The target was the Desulfurobacteriaceae cell fate regulator YlbF, of the YheA/YmcA/DUF963 family: MSAEVIKKATELAQAIAQSEELANLRAAEAKLMMDQEASKLLQEVQRLQQMAQMSGSPEAMQQLEEAFNKFAQNPVGKEYLEANQKFSQMLETVNSLLQEAIEGLKHHGHGCSGCSGCSM

The starting binder was a 118-residue nanobody: EVQLVESGGGLVQPGGSLTLSCAASGFIFILYNMAWYRQAPGKKRELVAGISSGGSTNYMDSVKGRFTISRDNAKNSVYLQMNSLRAEDTAVYYCAARDSFNPLKAYWGQGTLVTVSS

Computed backbone of the complex, before any changes:
Amino acid sequence: MSAEVIKKATELAQAIAQSEELANLRAAEAKLMMDQEASKLLQEVQRLQQMAQMSGSPEAMQQLEEAFNKFAQNPVGKEYLEANQKFSQMLETVNSLLQEAIEGLKHHGHGCSGCSGCSM
Amino acid sequence: EVQLVESGGGLVQPGGSLTLSCAASGFIFILYNMAWYRQAPGKKRELVAGISSGGSTNYMDSVKGRFTISRDNAKNSVYLQMNSLRAEDTAVYYCAARDSFNPLKAYWGQGTLVTVSS
Repeated sequence: MSAEVIKKATELAQAIAQSEELANLRAAEAKLMMDQEASKLLQEVQRLQQMAQMSGSPEAMQQLEEAFNKFAQNPVGKEYLEANQKFSQMLETVNSLLQEAIEGLKHHGHGCSGCSGCSM
Repeated sequence: EVQLVESGGGLVQPGGSLTLSCAASGFIFILYNMAWYRQAPGKKRELVAGISSGGSTNYMDSVKGRFTISRDNAKNSVYLQMNSLRAEDTAVYYCAARDSFNPLKAYWGQGTLVTVSS
């Protein structure tokens, strides 16, 4: 494996670890763990998610939807879900850049100004 | 099996409108954030619009006021209403679903082509 690739991948990982997006997600997780109401709502969502996956019953799915909506409307739960979404969008941006770098040379481009690759 | 199936793409004149649809199956839809991405030839894939599992929306700057994302949890579907279309909106549009609790867990559709030309 290329030593240069490992070095740059490590630098990318460090940048992600220091990102505002991850910091906000970690802060939201900490608030969630310390908020008694939000934690209880999340535990109920997790329990009902397991039950819905095992049974597949319409009743289990309805209960899961109701529980998830309560969690998503809780201020701490909402903050967690929003922080998770923003972090996910950053990760997809990183993934797209990697895909473009691999495929950009196939279409036409300079090393400094490569174009977007084909969808994969 | 997980599937995201986009539809509604096609050829449209500048200034026209299209509605894209994405039908989801094989996962618990209400637990997922939904999004539309697009990729034009030679361009990077870019986030166009997102809608969280809780219904909060976000848009890229160039589409604000022209595009509207929505979801229908009863139909396991997400929509993109595209108005005032421009040539630069020409791209393959992809539906994406991302787990509300695990940011690394995502699914992608095959895409639907939107062409805006005279």

The site lay mostly along the target's helices. At its hydrophobic end, the binder's CDR1 rested near target Met61, Leu64 and Phe68, while CDR3 reached into a neighboring pocket. Along a more polar stretch, the binder's framework met target Gln89, Glu92 and Glu100. Residues are numbered sequentially along each chain, without an antibody scheme. All structures were computed rather than measured, and every verdict on binding is a prediction drawn from the modeled interface.

The first mutant carried N33D and S53T. In the starting binder, which served as the working design, Asn33 in CDR1 touched target Gln85, and Ser53 in CDR2 touched target Phe68. With both replacements introduced, the predicted verdict for binding was impairment. No reliable pose emerged, so contacts could not explain the loss.

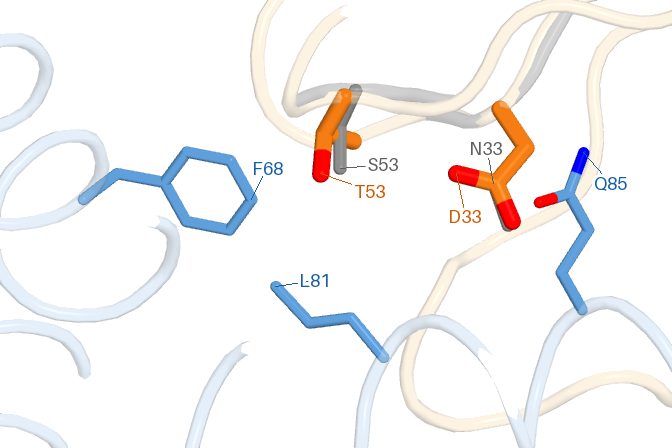
S53T and N33D laid onto the earlier pose, with old side chains gray, new ones orange, and target Phe68, Leu81 and Gln85 blue. Only one of the repeated predictions is pictured each time, with dashes for its possible hydrogen bonds; the text goes by what most predictions agree on, which may be fewer bonds.

L31V and S100R changed Leu31 in CDR1, which lay against target Gln49 and Phe68, and Ser100 in CDR3, which met the same ring. Their computed effect was to reduce binding. The mutant could not be placed with confidence, though a shorter side chain might have covered target Phe68 less well, and arginine might have suited those nonpolar surroundings poorly.

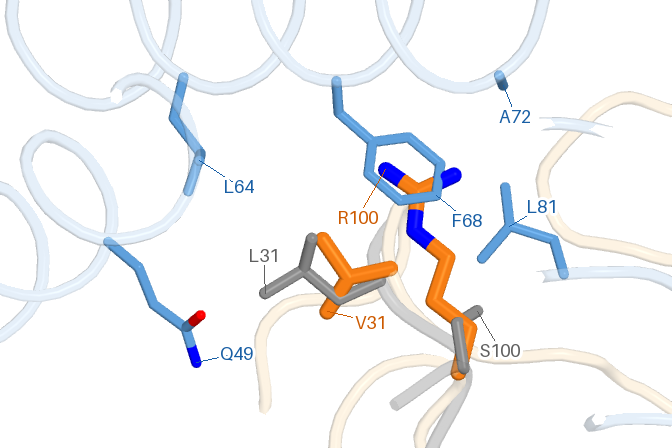
S100R and L31V laid onto the earlier pose, near target Gln49, Phe68 and Leu81.

I30N and N33Y both fell in CDR1, where Ile30 touched target Leu64 and Glu65 and Asn33 met target Gln85. In this mutant, predicted binding was weaker than in the working design. Its pose was uncertain. Losing a hydrophobic partner for target Leu64 was one possible cost, and the bulk of tyrosine another.

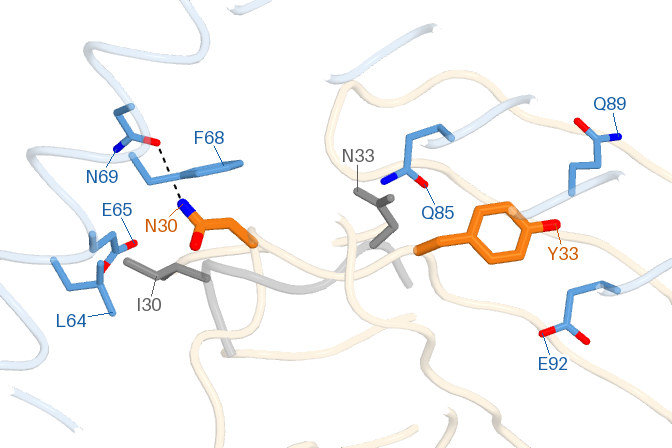
I30N and N33Y with target Leu64, Glu65 and Gln85.

N33D was then paired with A106D, altering the binder's contact with target Gln85 and a CDR3 alanine that had no steady partner. Once these were introduced, the prediction was impaired binding. No dependable pose resulted, although added negative charge may have been unwelcome at a site bearing several glutamates.

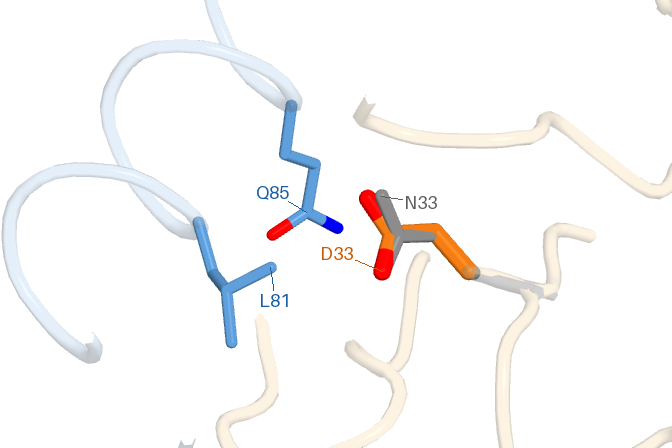
N33D laid onto the earlier pose, beside target Leu81 and Gln85.

F101V and N102D changed neighbors in CDR3. Binder Phe101 filled the pocket formed by target Leu42, Val45, Phe68, Phe71, Tyr80 and Leu81, while binder Asn102 grazed target Asn84. What the pair did to modeled binding was reduce it. The pose was unresolved. Valine was probably too small for that pocket, but the aspartate may have contributed.

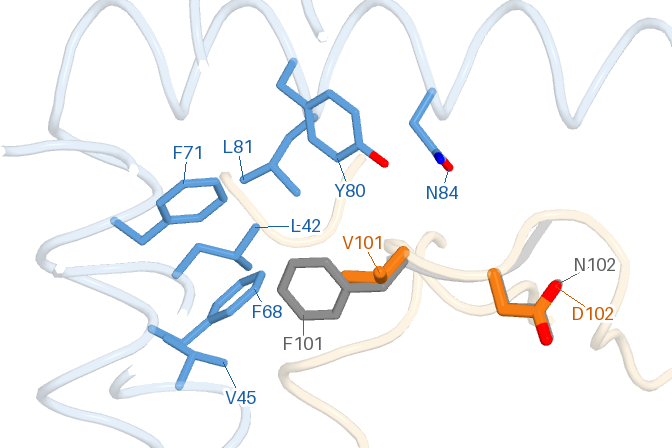
F101V and N102D among target Leu42, Phe68, Phe71, Tyr80 and Asn84.

N58S and R98S replaced Asn58 in CDR2, which brushed target Gln85 and Gln89, and Arg98 in CDR3, which leaned on target Ser88 and formed a salt bridge with Glu92. This mutant's expected hold on the target was weaker than the working design's. It had no trustworthy pose, but serine could not have kept the salt bridge, a plausible cost.

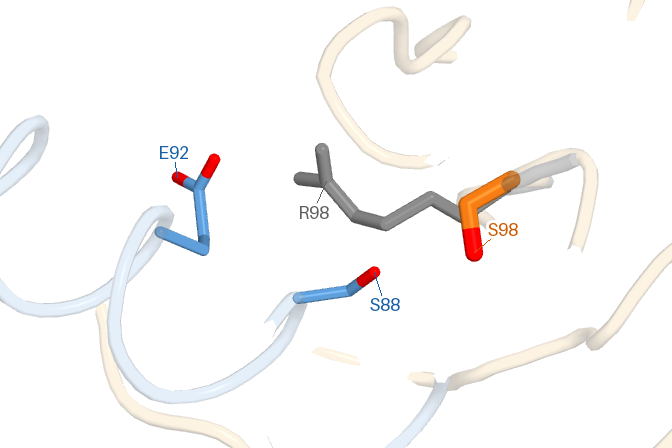
R98S laid onto the earlier pose, with target Ser88 and Glu92.

I30H and N33Y revisited the binder's contacts with target Leu64 and Glu65, through Ile30, and with target Gln85, through Asn33. With these in place, the computed verdict was impairment. The binder's placement was again unclear, and since both mutants containing Tyr33 also made position 30 more polar, the two effects could not be separated.

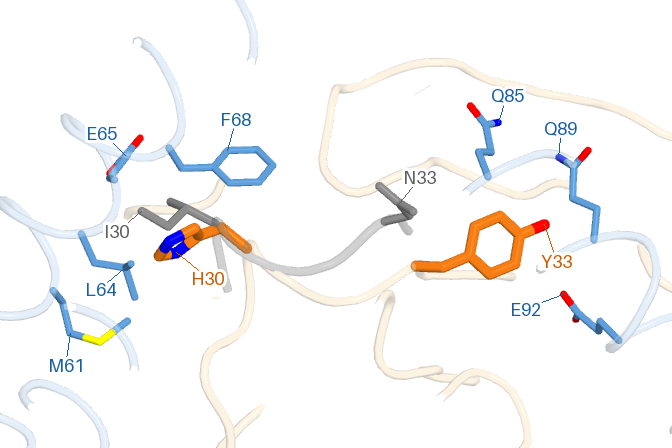
I30H and N33Y near target Leu64, Glu65 and Gln85.

S52T and G54I lay in CDR2, where Ser52 only skimmed target Gln85 and Gly54 made no lasting contact. Their predicted effect was to improve binding greatly. Binder Thr52 now sat against target Gln85, and binder Ile54 covered target Phe68 and Ala72. The larger side chains probably filled space that the loop had left empty, with isoleucine burying nonpolar surface. Both replacements entered the working design.

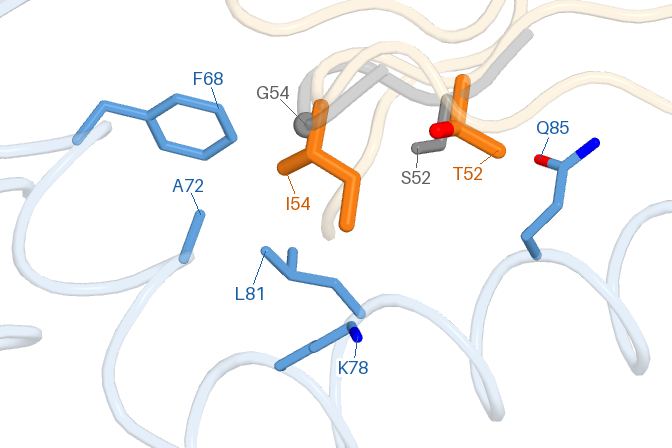
G54I and S52T with target Phe68, Ala72 and Gln85.

N33D and S53T were tried on this new background, where binder Asn33 touched and hydrogen-bonded to target Gln85, and binder Ser53 met target Phe68. Modeled binding was weaker than in the working design. Thr53 kept its predecessor's contact, but Asp33 lost the hydrogen bond and scarcely reached the glutamine. That pointed toward the aspartate, whose charged side chain cannot donate a hydrogen bond as asparagine can.

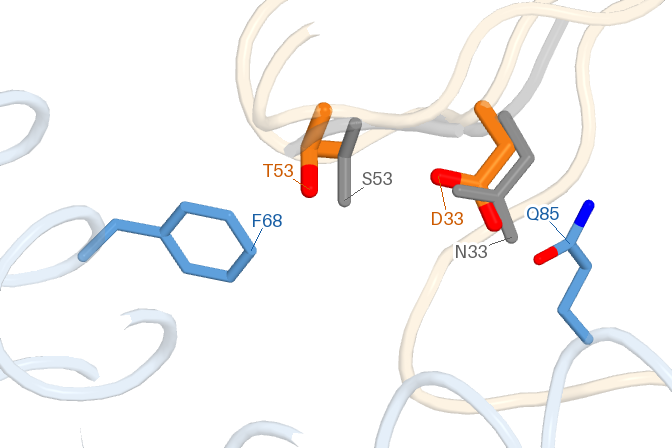
S53T and N33D beside target Phe68 and Gln85.

L31A and I54G changed binder Leu31, which touched target Gln49 and Phe68, and binder Ile54, which touched target Phe68 and Ala72. With both introduced, the predicted verdict was severe impairment. Ala31 retained only target Phe68, and Gly54 just grazed target Ala72. Binder Phe101 also lost target Leu81 and a backbone hydrogen bond to Asn84. Gains elsewhere, including a hydrogen bond from binder Ser56 to target Glu82, apparently could not offset the thinner hydrophobic packing.

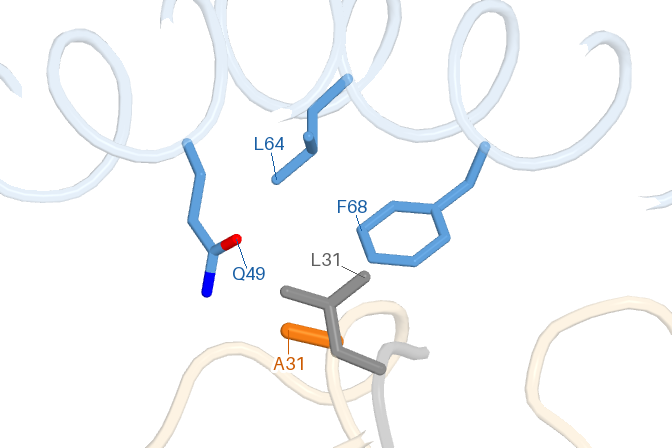
L31A with target Gln49, Leu64 and Phe68.

N33D and I54G together replaced the binder's hydrogen-bond partner for target Gln85 and its isoleucine over target Phe68 and Ala72. The computed effect was to reduce binding sharply. No credible pose was found. The other mutant restoring Gly54 had also fallen far, suggesting that the isoleucine mattered, though it was never changed alone.

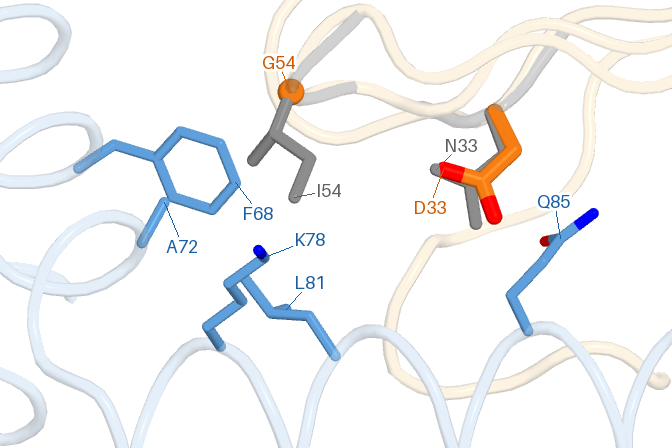
I54G and N33D laid onto the earlier pose, near target Phe68, Ala72 and Gln85.

L31G and R98K altered binder Leu31, on target Gln49 and Phe68, and binder Arg98, which lay on target Ser88 and paired its charge with Glu92. The predicted association was far weaker than in the working design. The pose moved, Gly31 hardly reached target Phe68, and binder Ile28 left target Leu64. Lys98 touched target Glu92 without a salt bridge, so keeping the charge had not preserved the pairing. These losses seemingly outweighed new hydrogen bonds to target Glu65 and Tyr80.

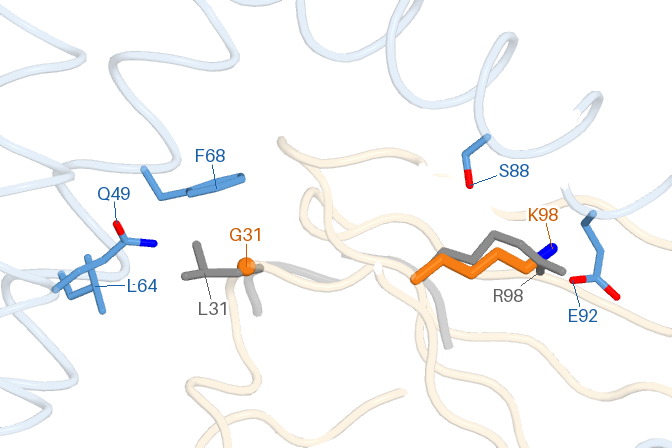
R98K and L31G with target Gln49, Phe68, Ser88 and Glu92.

L31I and S100F changed the same binder leucine, against target Gln49 and Phe68, and binder Ser100, by now in faint contact with target Phe68, Leu81 and Asn84. When both were introduced, the modeled verdict was a large impairment. Without a reliable pose, the cause stayed open. The phenylalanine might have crowded binder Phe101, or isoleucine's different branching might have fitted poorly.

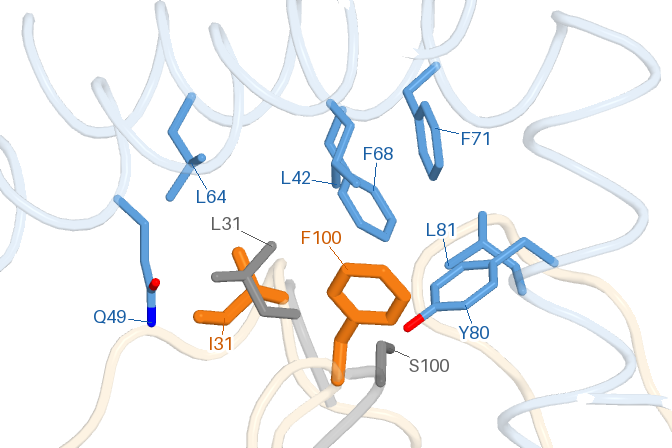
S100F and L31I among target Gln49, Phe68, Phe71 and Leu81.

S53V and S100A replaced two binder serines, the former resting on target Phe68 and the latter brushing target Phe68, Leu81 and Asn84. What they did to predicted binding was improve it. Val53 reached target Leu81 as well as Phe68, while Ala100 stayed in light contact with target Leu81 and Asn84. Removing hydroxyls beside a hydrophobic patch probably made it easier to bury. Both were carried forward.

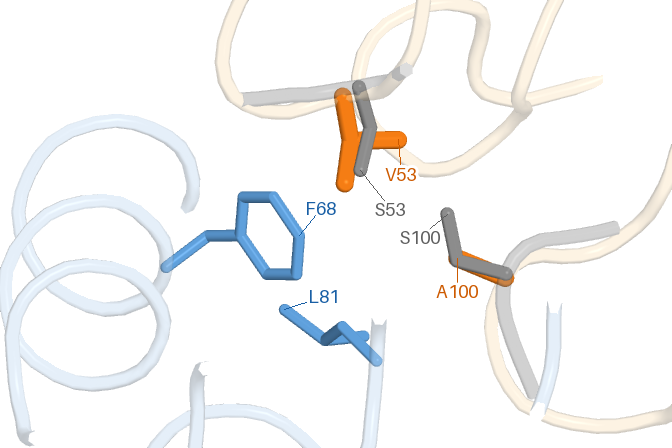
S53V and S100A beside target Phe68 and Leu81.

I30R and A100W changed binder Ile30, on target Leu64 and Glu65, and binder Ala100, at the edge of target Leu81 and Asn84. Computed binding was weaker than in the working design. In a shifted pose, Arg30 traded target Leu64 for Phe68 and a hydrogen bond to Asn69. Trp100 entered the hydrophobic pocket and hydrogen-bonded to target Gln49, while binder Phe101 lost target Leu42 and Phe68. The tryptophan seemed to compete for space that was already well used.

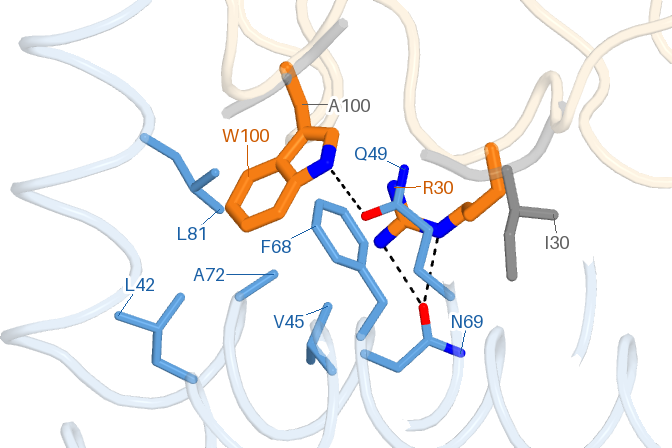
A100W and I30R with target Leu42, Gln49, Phe68 and Asn69.

L31F and N102T replaced binder Leu31, which met target Gln49 and Phe68, and binder Asn102, which skimmed target Asn84. With these introduced, the forecast for binding was impairment. Phe31 added target Val45 and Leu64, and Thr102 remained marginal. Other contacts appeared too, although binder Ile28 lost one with target Gln53. The contacts did not readily explain the decline.

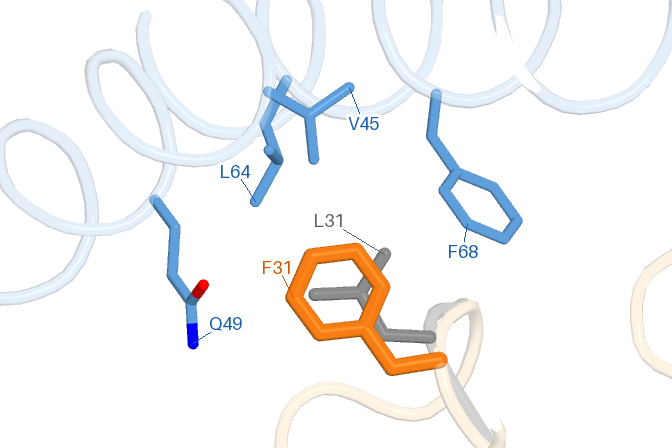
L31F among target Val45, Gln49, Leu64 and Phe68.

I30F and L104W changed Ile30 in CDR1, against target Leu64 and Glu65, and Leu104 in CDR3, which only just reached target Leu91. Their modeled effect was to improve binding. The pose adjusted, with Phe30 keeping the old partners and adding target Phe68, and Trp104 settling against target Leu91. The aromatic rings plausibly extended hydrophobic coverage, and both joined the working design.

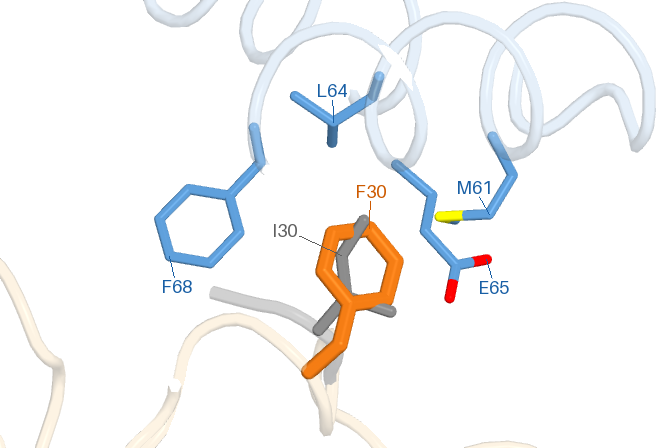
I30F with target Met61, Leu64, Glu65 and Phe68.

T57I and W104L altered Thr57 in CDR2, which had no consistent partner, and the binder tryptophan on target Leu91. Predicted binding was about as strong as in the working design, which was retained. The pose moved, Ile57 found no steady contact, and Leu104 again merely grazed target Leu91. This suggested that binder Phe30 had supplied more of the preceding gain, unless Ile57 masked a loss.

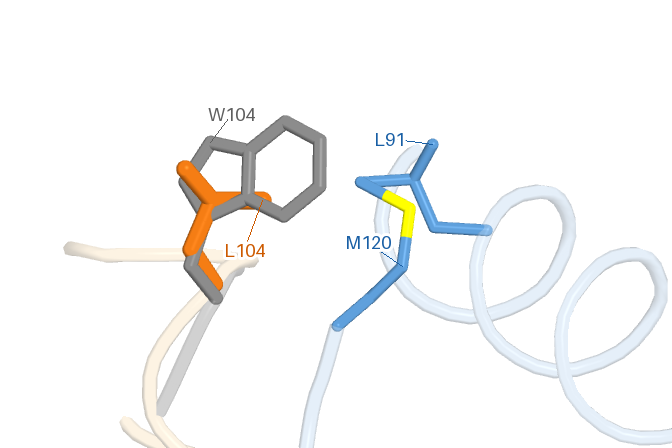
W104L near target Leu91 and Met120.

N33D and V53T replaced binder Asn33, on target Gln85, and binder Val53, on target Phe68. With both introduced, the predicted verdict was impairment. Asp33 nearly lost touch with the glutamine, while Thr53 stayed against the ring. The loosened polar contact, the hydroxyl beside a nonpolar surface, or both could have been responsible.

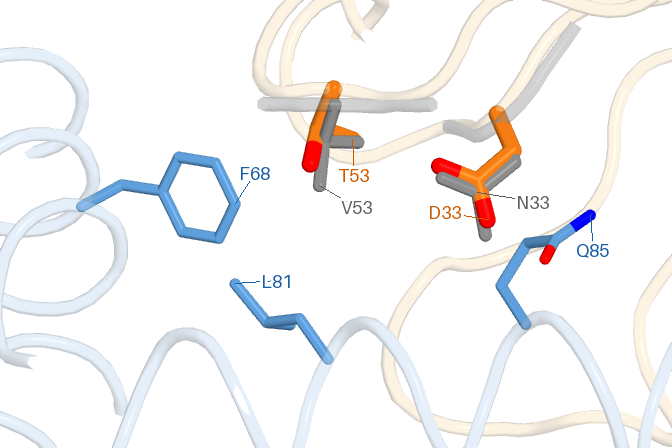
V53T and N33D with target Phe68, Leu81 and Gln85.

The best design overall carried I30F, S52T, S53V, G54I, S100A and L104W, and was predicted to bind far better than the start, through a confidently modeled interface: EVQLVESGGGLVQPGGSLTLSCAASGFIFFLYNMAWYRQAPGKKRELVAGITVIGSTNYMDSVKGRFTISRDNAKNSVYLQMNSLRAEDTAVYYCAARDAFNPWKAYWGQGTLVTVSS

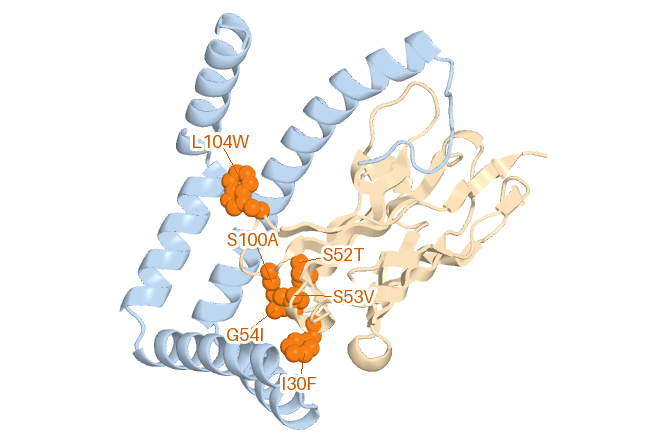
The whole final complex, with the target pale blue, the binder pale orange and the side chains that differ from the start as orange spheres.

The predictions favored a binder that surrounded target Phe68 with hydrophobic side chains: phenylalanine at 30, leucine at 31, valine at 53, and Phe101 in the adjoining pocket. They also favored a fuller CDR2, with Thr52 against target Gln85 and isoleucine at 54, although that side chain ended up against target Lys78 and Glu82. Along the polar stretch, the preferred designs kept binder Asn33 beside target Gln85 and binder Arg98 paired with target Glu92, flanked by framework contacts. Binder position 100 did best when small, and 104 appeared to accept leucine or tryptophan.

The predictions disfavored mutants that exchanged binder Leu31, shrank Phe101, restored Gly54 or replaced Arg98, even with lysine. They likewise went against those with a polar residue at 30, aspartate or tyrosine at 33, threonine at 53, or a bulky residue at 100. Because every mutant carried two replacements, these preferences at single positions remained inferences. Added bulk seemed to help predicted binding where it covered open surface on the target while leaving binder Phe101 seated in its pocket.